# Designing a minibinder against ribonuclease VapC

The target is ribonuclease VapC: MRALLDVNVLIALLDAAHIHHRAAHHWLAQQSDGWATCPITVNGCLRILSQPGYPGALPIADIAGRLTDATDSRSHAFWPDSLDLLHNNSLDWTKVIGHRQITDVYLLALAVDHDGCFATFDRRIQHKVLHSAREEHLIMIPGR

The starting design is a 63-residue minibinder: QKTKEERLREFESYAAYFAEELPGLLRRLERSGSPTYRASIRKDIIYFFRDGLEEYREFKASQ

Predicted structure:
């Protein structure tokens, strides 16, 4: 399955000094089906890496250039925002118990819609929030 | 926990992954761009080599 990468995974891949940098590349090297981004994960990655307090921060144009170059790859797919969570018959809103889970629910739903998985370092949801999701659709990447 | 065979496969997968990424990184390093952009690419290349050595050391430790 192609993996939609969470913002925390994209940051780890792009920042060589990140504590999960090696773990992100190690995990991605094992994936034969490639990886994906979407508008939410691209925007999130750009915003975090451009924060003035981010260690070793680059100019925004340089961060955008790095992400552009990374996504210009045969292994990469871009997935546009195609889902309306408010009209998703698979979503069980009673299982969404925290405001910080909402983006992860969307990202999981988008990945399932593409027959892919959602990969993150920080699992904040269970796959059962979506009736159409199985355990293999939500991947926690092990830290190294 | 991981077998010797699994560790070898992980090392080989990492080596193949790096071999596929490196030509693109080298092209970007030699193209025009800001000094900070080029420095970030150079750092990535260095860490790819260092991470490759760590993958190999973990395979050796599994023997």

Every structure and outcome described here is a model's prediction, not an experimental measurement.

## Contacts along the two helices

The first candidate is K2L/E54R. Binder Lys2 lies in a loop near the target's similarly charged Arg144, and Glu54, in helix 2, rests against target Arg22. Predicted binding is reduced, and the model finds no reliable placement for the binder. Setting one arginine beside another may be costly, although the two mutations cannot be separated.

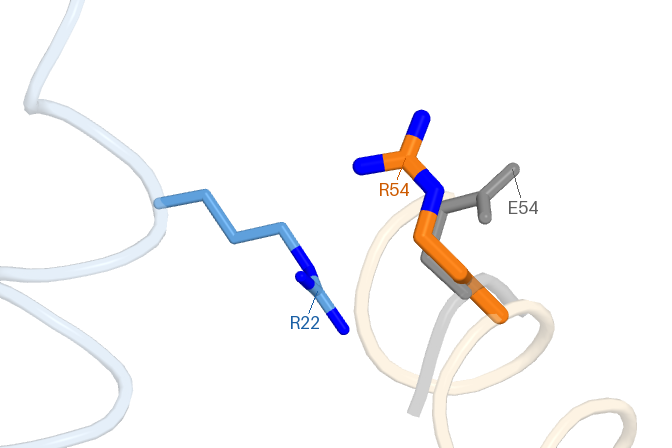
E54R beside target Arg22, with the old side chain in gray, the new one in orange and the target in blue. Here and below, any dashes link polar atoms that lie close in one sampled model; the text goes by what most predictions agree on, which may be fewer bonds.

S34D/Y37R/F48L alters three binder contacts. Ser34 hydrogen-bonds to target Asp62, Tyr37 lies across Asp62, Gly65 and Arg66 while hydrogen-bonding to Asp62 and Asp69, and Phe48 leans on His25. This candidate is predicted to bind far worse, with no dependable pose. Repulsion between Asp34 and target Asp62 could contribute, as could losing two aromatic rings.

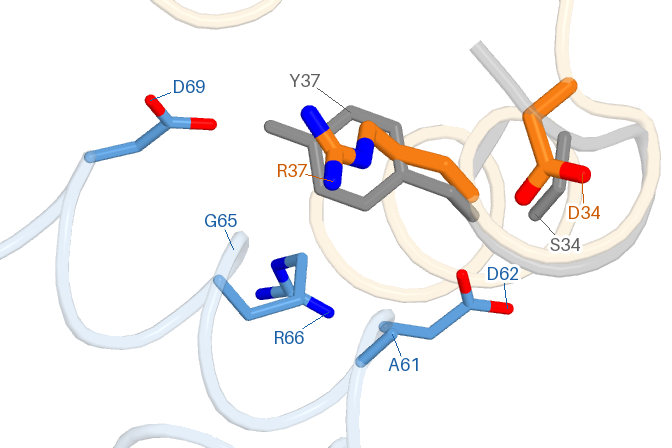
Y37R and S34D near target Asp62, Gly65, Arg66 and Asp69.

K2R/E54S returns to the binder residues beside target Arg144 and Arg22. The modelled interface deteriorates. Neither new side chain keeps a steady contact, and despite new contacts with target His26, binder Tyr37 loses its backbone hydrogen bond to Asp62. Serine may be too short to cover Arg22 as glutamate does.

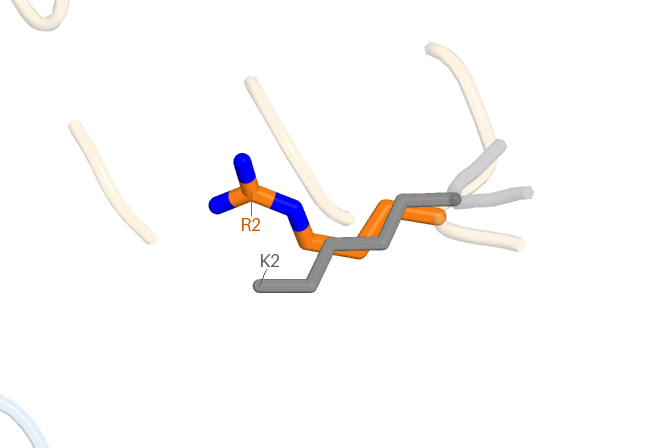
K2R, with no target residue close enough to be drawn.

Y17M replaces a tyrosine in binder helix 1 that hydrogen-bonds to target His25 and nestles against His25, Leu28 and Ala29. Predicted binding is greatly reduced, and the pose becomes uncertain. Methionine is hydrophobic but flexible, so the site probably misses a flat ring that can also hydrogen-bond.

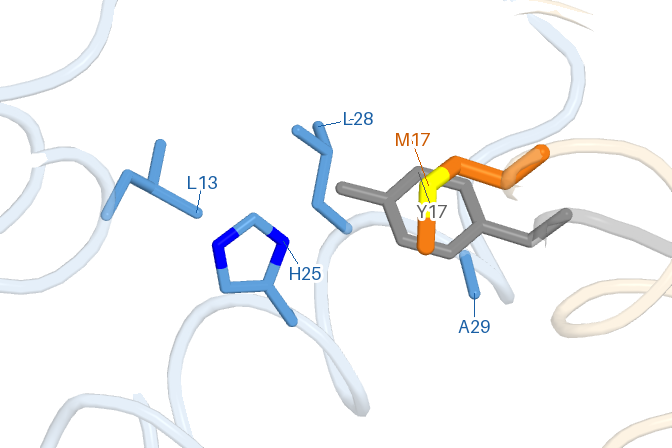
Y17M among target Leu13, His25, Leu28 and Ala29.

D51E lengthens binder Asp51, which sits against target Arg22, by one methylene group. The modelled interface deteriorates sharply, leaving no credible binding arrangement. Since the charge is the same, the likely explanation is that the longer side chain fits poorly here.

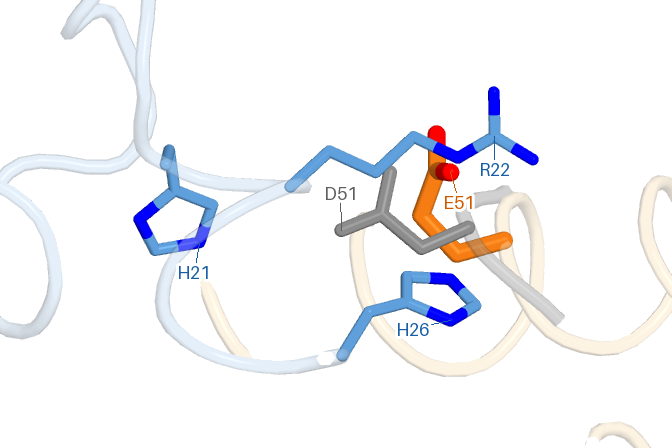
D51E near target His21, Arg22 and His26.

Y37Q/Y47I/E55D spans helix 2. Binder Tyr37 covers the target surface around Asp62, Tyr47 touches Ala16 and His21, and Glu55 forms a salt bridge with Arg22 and a hydrogen bond with His26. The candidate is predicted to bind much worse and cannot be placed reliably. All three side chains shrink, which may strip away too much contact. The starting design remains the parent sequence.

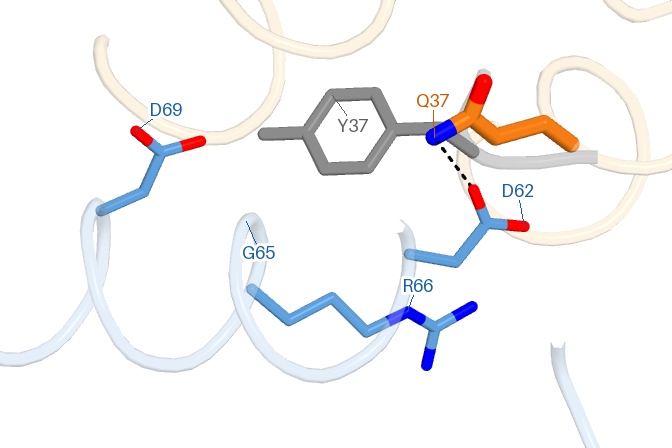
Y37Q near target Asp62, Gly65, Arg66 and Asp69.

## The surfaces around Asp62, Asp69 and Arg22

In G24K/E58R, the mutations replace binder Gly24, a helix 1 residue with no steady target contact, and Glu58, which forms salt bridges with target Arg22 and Arg144. The modelled interface improves greatly, and this becomes the parent sequence.

The binder shifts, with Lys24 resting on target Asp69 and Arg58 hydrogen-bonding to His26. Binder Glu20 gains a hydrogen bond to Ser73, and Glu21 a salt bridge to Arg66. Lysine suits an acidic neighbour and favors a helix more than glycine does, but neither mutation can be credited alone.

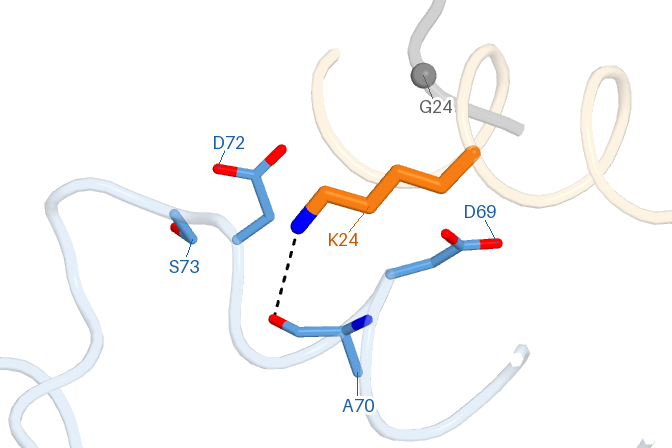
G24K facing target Asp69, Ala70, Asp72 and Ser73.

Y47K changes a binder tyrosine that now lies against target His21 and Arg22. Predicted binding is severely reduced, and no convincing pose emerges. In this parent sequence, which already has Arg58, another positive charge near target Arg22 may be too much.

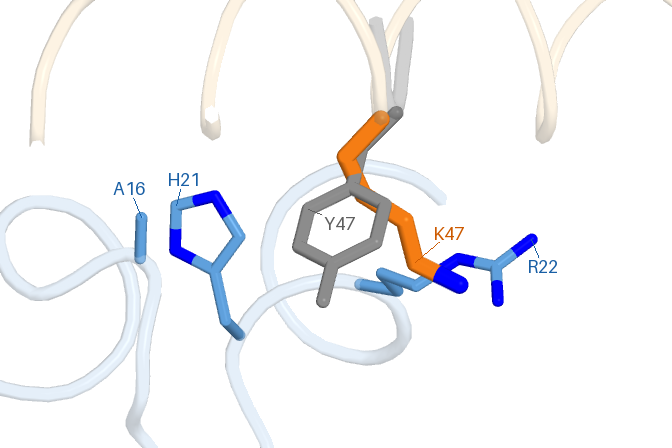
Y47K near target Ala16, His21 and Arg22.

Y37R/Y47K/R58E combines that mutation with two others. Binder Tyr37 currently touches target Leu58, Asp62 and Arg66, Tyr47 touches His21 and Arg22, and Arg58 hydrogen-bonds to His26. The candidate is predicted to bind better, and all three mutations are carried forward.

The pose moves again. Binder Arg37 forms a salt bridge with target Asp62, Lys47 settles against Ala16, and Glu58 recovers its bridges to Arg22 and Arg144. Binder Asp44 pairs with Arg66, while the recent contacts of Glu20, Glu21 and Lys24 fade. Complementary charges at both ends of helix 2 may let it accommodate Lys47, showing how a mutation's effect depends on its surroundings.

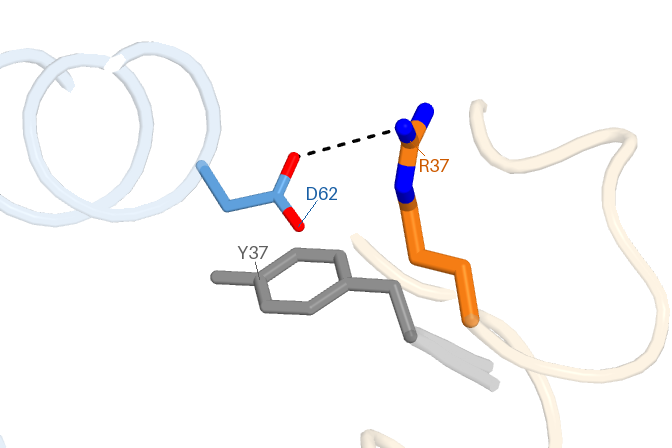
Y37R beside target Asp62.

## The His25 patch and its charged neighbours

Y17Q/E55Y replaces binder Tyr17, on the target's His25, Leu28 and Ala29, and Glu55, which pairs with Arg22 and Arg144 and hydrogen-bonds to His26. The modelled interface deteriorates badly, with no trustworthy pose. Glutamine lacks a ring and tyrosine lacks a negative charge, so either could be responsible.

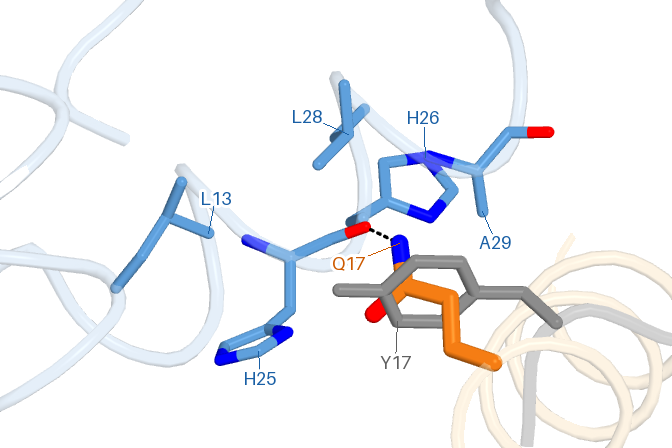
Y17Q near target Leu13, His25, His26, Leu28 and Ala29.

E58D shortens the binder side chain that bridges target Arg22 and Arg144. Predicted binding is essentially unchanged, and the parent sequence keeps Glu58. Aspartate makes both salt bridges, suggesting that exact length matters little here, unlike at position 51.

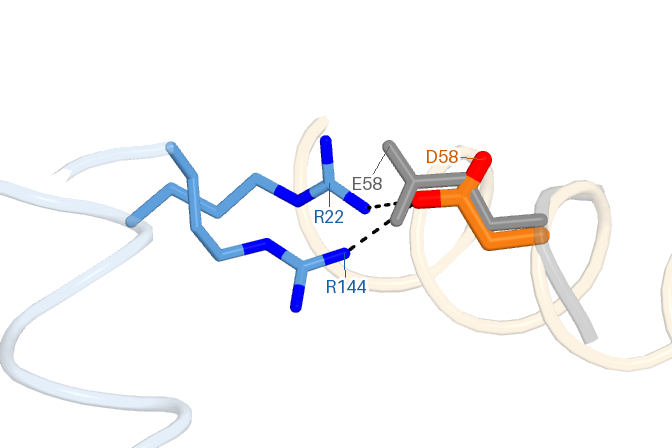
E58D with target Arg22 and Arg144.

E10D/Y17W/E58K involves binder Glu10, which contacts target Gln30 and shares a backbone hydrogen bond with it, Tyr17 on the His25 patch, and Glu58 at the two arginines. The candidate is predicted to bind far worse, and its placement is uncertain. Tryptophan may be too bulky and lysine may repel the arginines, but their effects are not separated from that of E10D.

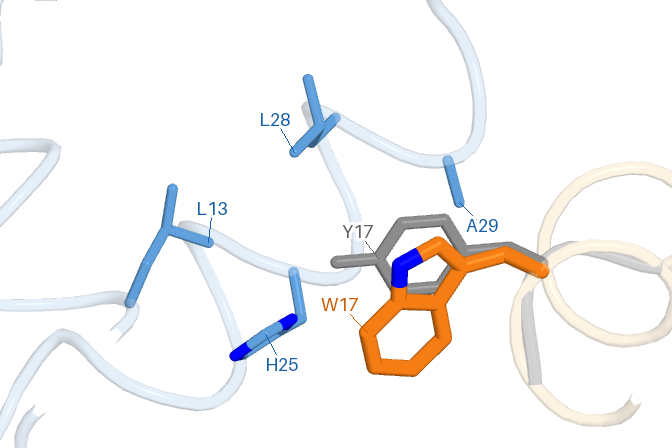
Y17W near target Leu13, His25, Leu28 and Ala29.

E10K/K47E reverses two binder charges, at Glu10 beside target Gln30 and at Lys47 beside Ala16. Predicted binding is reduced. Lys10 keeps the Gln30 contacts, but the pose shifts and Glu47 lies against target Arg22. Binder Asp51 leaves Arg22, and Asp44 trades its Arg66 salt bridge for contacts with Ala16 and His21. The apparently attractive new charge pairing may come at the expense of established contacts.

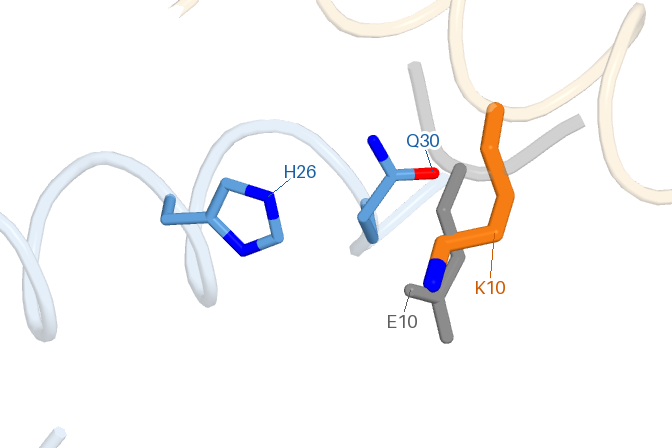
E10K near target His26 and Gln30.

Y17H puts a smaller ring in place of the binder tyrosine on target His25, Leu28 and Ala29. The modelled interface improves, and His17 joins the parent sequence. It retains all three contacts and the hydrogen bond to His25. Elsewhere, binder Asp44 reaches target Ala16, and Lys47 hydrogen-bonds to the Ala16 backbone. A compact polar ring may preserve the local chemistry while letting helix 2 seat more favorably.

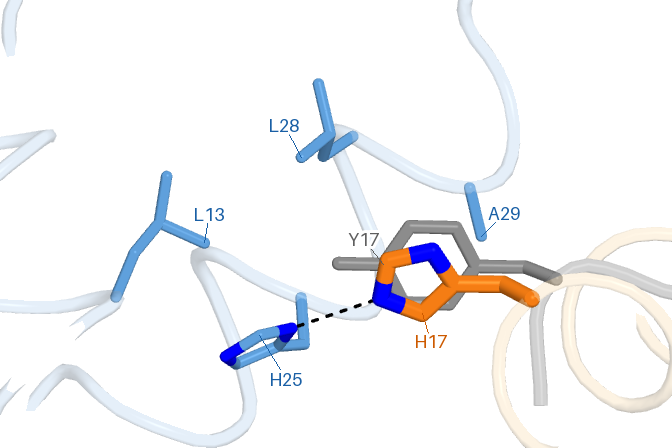
Y17H among target Leu13, His25, Leu28 and Ala29.

## Helix 1 from Arg66 to His25

R28F removes a binder arginine that lies against target Arg66 despite their like charges. Predicted binding is greatly reduced. Phe28 rests on target Asp69 instead, and although binder Ser34 and Thr36 gain hydrogen bonds to Asp62, His17 loses Leu28, Tyr14 loses Ala29 and Asp44 loses Ala16. Arginines can stack on one another, and this pair may help position the binder.

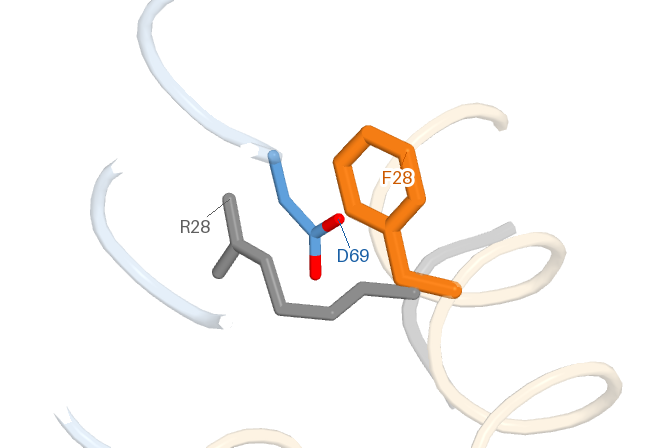
R28F beside target Asp69.

R28F/E54L changes both that arginine and binder Glu54, which touches target Arg22. The modelled interface deteriorates, though less than with R28F alone. Leu54 still touches Arg22, so this contact does not require an acid. Phe28 again lies on target Asp69, and binder His17 again loses Leu28. The contacts do not explain the milder penalty.

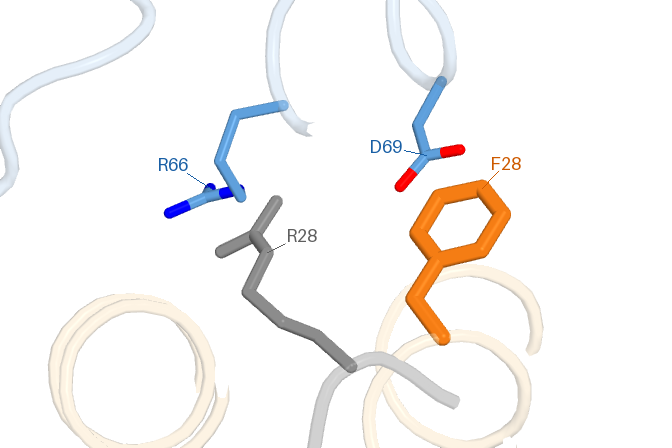
R28F near target Arg66 and Asp69.

L8R/R28F pairs the same replacement of Arg28 with a mutation at binder Leu8, which has no steady target contact. This candidate is predicted to bind worse. Arg8 makes no lasting contact either, Phe28 meets target Asp69, and binder His17 no longer lies snugly against His25. All three Phe28 candidates lose contacts at both His17 and Asp44, suggesting that position 28 influences distant parts of the interface.

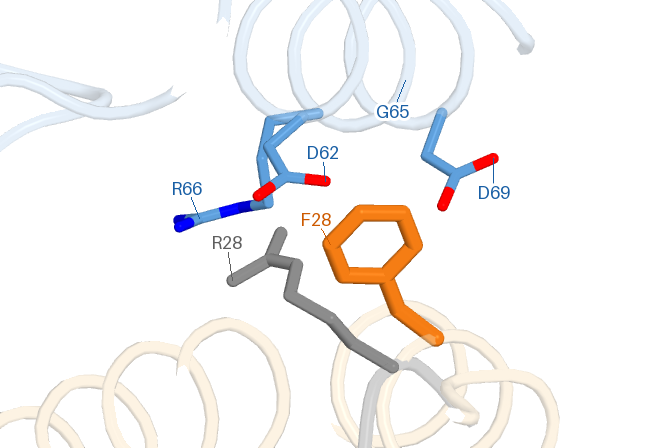
R28F near target Asp62, Gly65, Arg66 and Asp69.

E20Q/E21R/K24Q alters three peripheral binder residues: Glu20 grazes target Ser73, Glu21 grazes His25, and Lys24 only brushes Asp69 and Ala70. Predicted binding is about the same, so the parent sequence is retained. Arg21 hydrogen-bonds to target His21 and His25, while the glutamines make little or no contact. Binder Glu55 and Glu58 lose their bridges to Arg144, which may offset the gain.

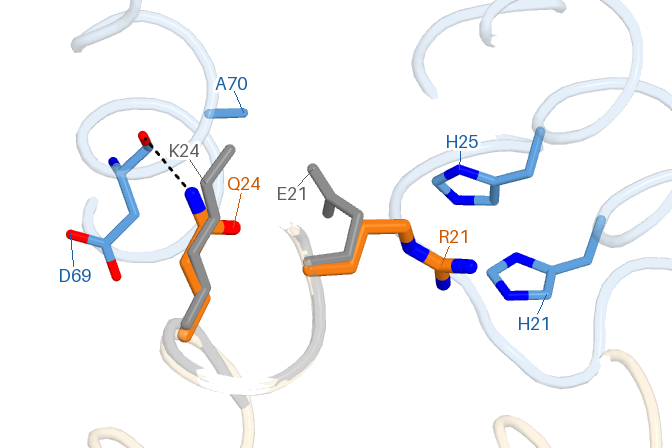
E21R and K24Q near target His21, His25, Asp69 and Ala70.

H17K/E20S replaces binder His17, on the His25 patch, and Glu20, at the fringe near target Ser73. The modelled interface deteriorates sharply, and no reliable pose is found. Given the earlier results at position 17, exchanging the ring for a flexible, charged chain is the likelier cause, although E20S is not tested alone.

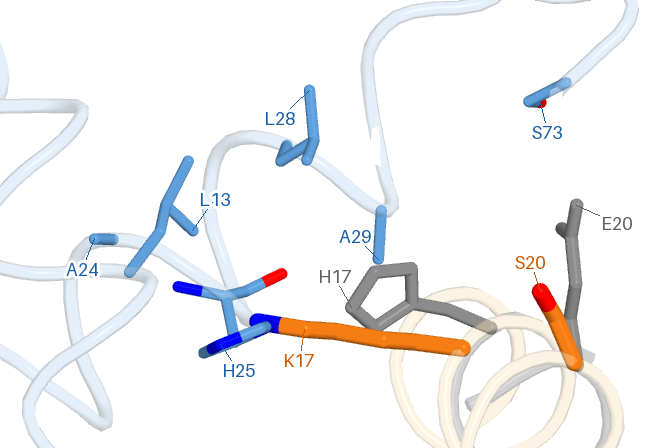
H17K and E20S near target Leu13, His25, Leu28, Ala29 and Ser73.

## What VapC wants from a binder

The best design carries Y17H/G24K/Y37R/Y47K. It has a confidently modelled interface and is predicted to bind far better than the starting design.

Its sequence is: QKTKEERLREFESYAAHFAEELPKLLRRLERSGSPTRRASIRKDIIKFFRDGLEEYREFKASQ

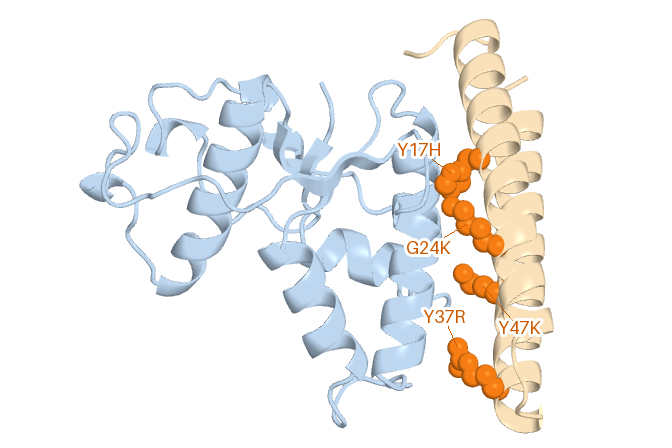
The final complex, with the target in pale blue, the binder in pale orange and side chains that differ from the start as orange spheres.

On helix 1, the predictions favor a compact, hydrogen-bonding ring at position 17 against target His25, Leu28 and Ala29, with histidine ahead of tyrosine. Binder Glu10 and Tyr14 extend this contact along target Gln30 and Ala29, and arginine is preferred to phenylalanine at position 28, beside Arg66. Positions 20, 21 and 24 appear more tolerant.

On helix 2, they favor complementary charges: binder Arg37 against target Asp62, Asp44 against Arg66, and Asp51, Glu54, Glu55 and Glu58 around Arg22, with the last two also reaching Arg144. Position 51 prefers the shorter acid, whereas position 58 accepts either. Lys47 bonds to the target's Ala16 backbone, but appears to depend on the accompanying Arg37 and Glu58.

The predictions argue against flexible chains or a bulky ring at position 17, lengthening Asp51 and replacing Arg28 with phenylalanine. They also caution against altering Glu55, though that evidence, like much of it at position 17, comes from combined mutations.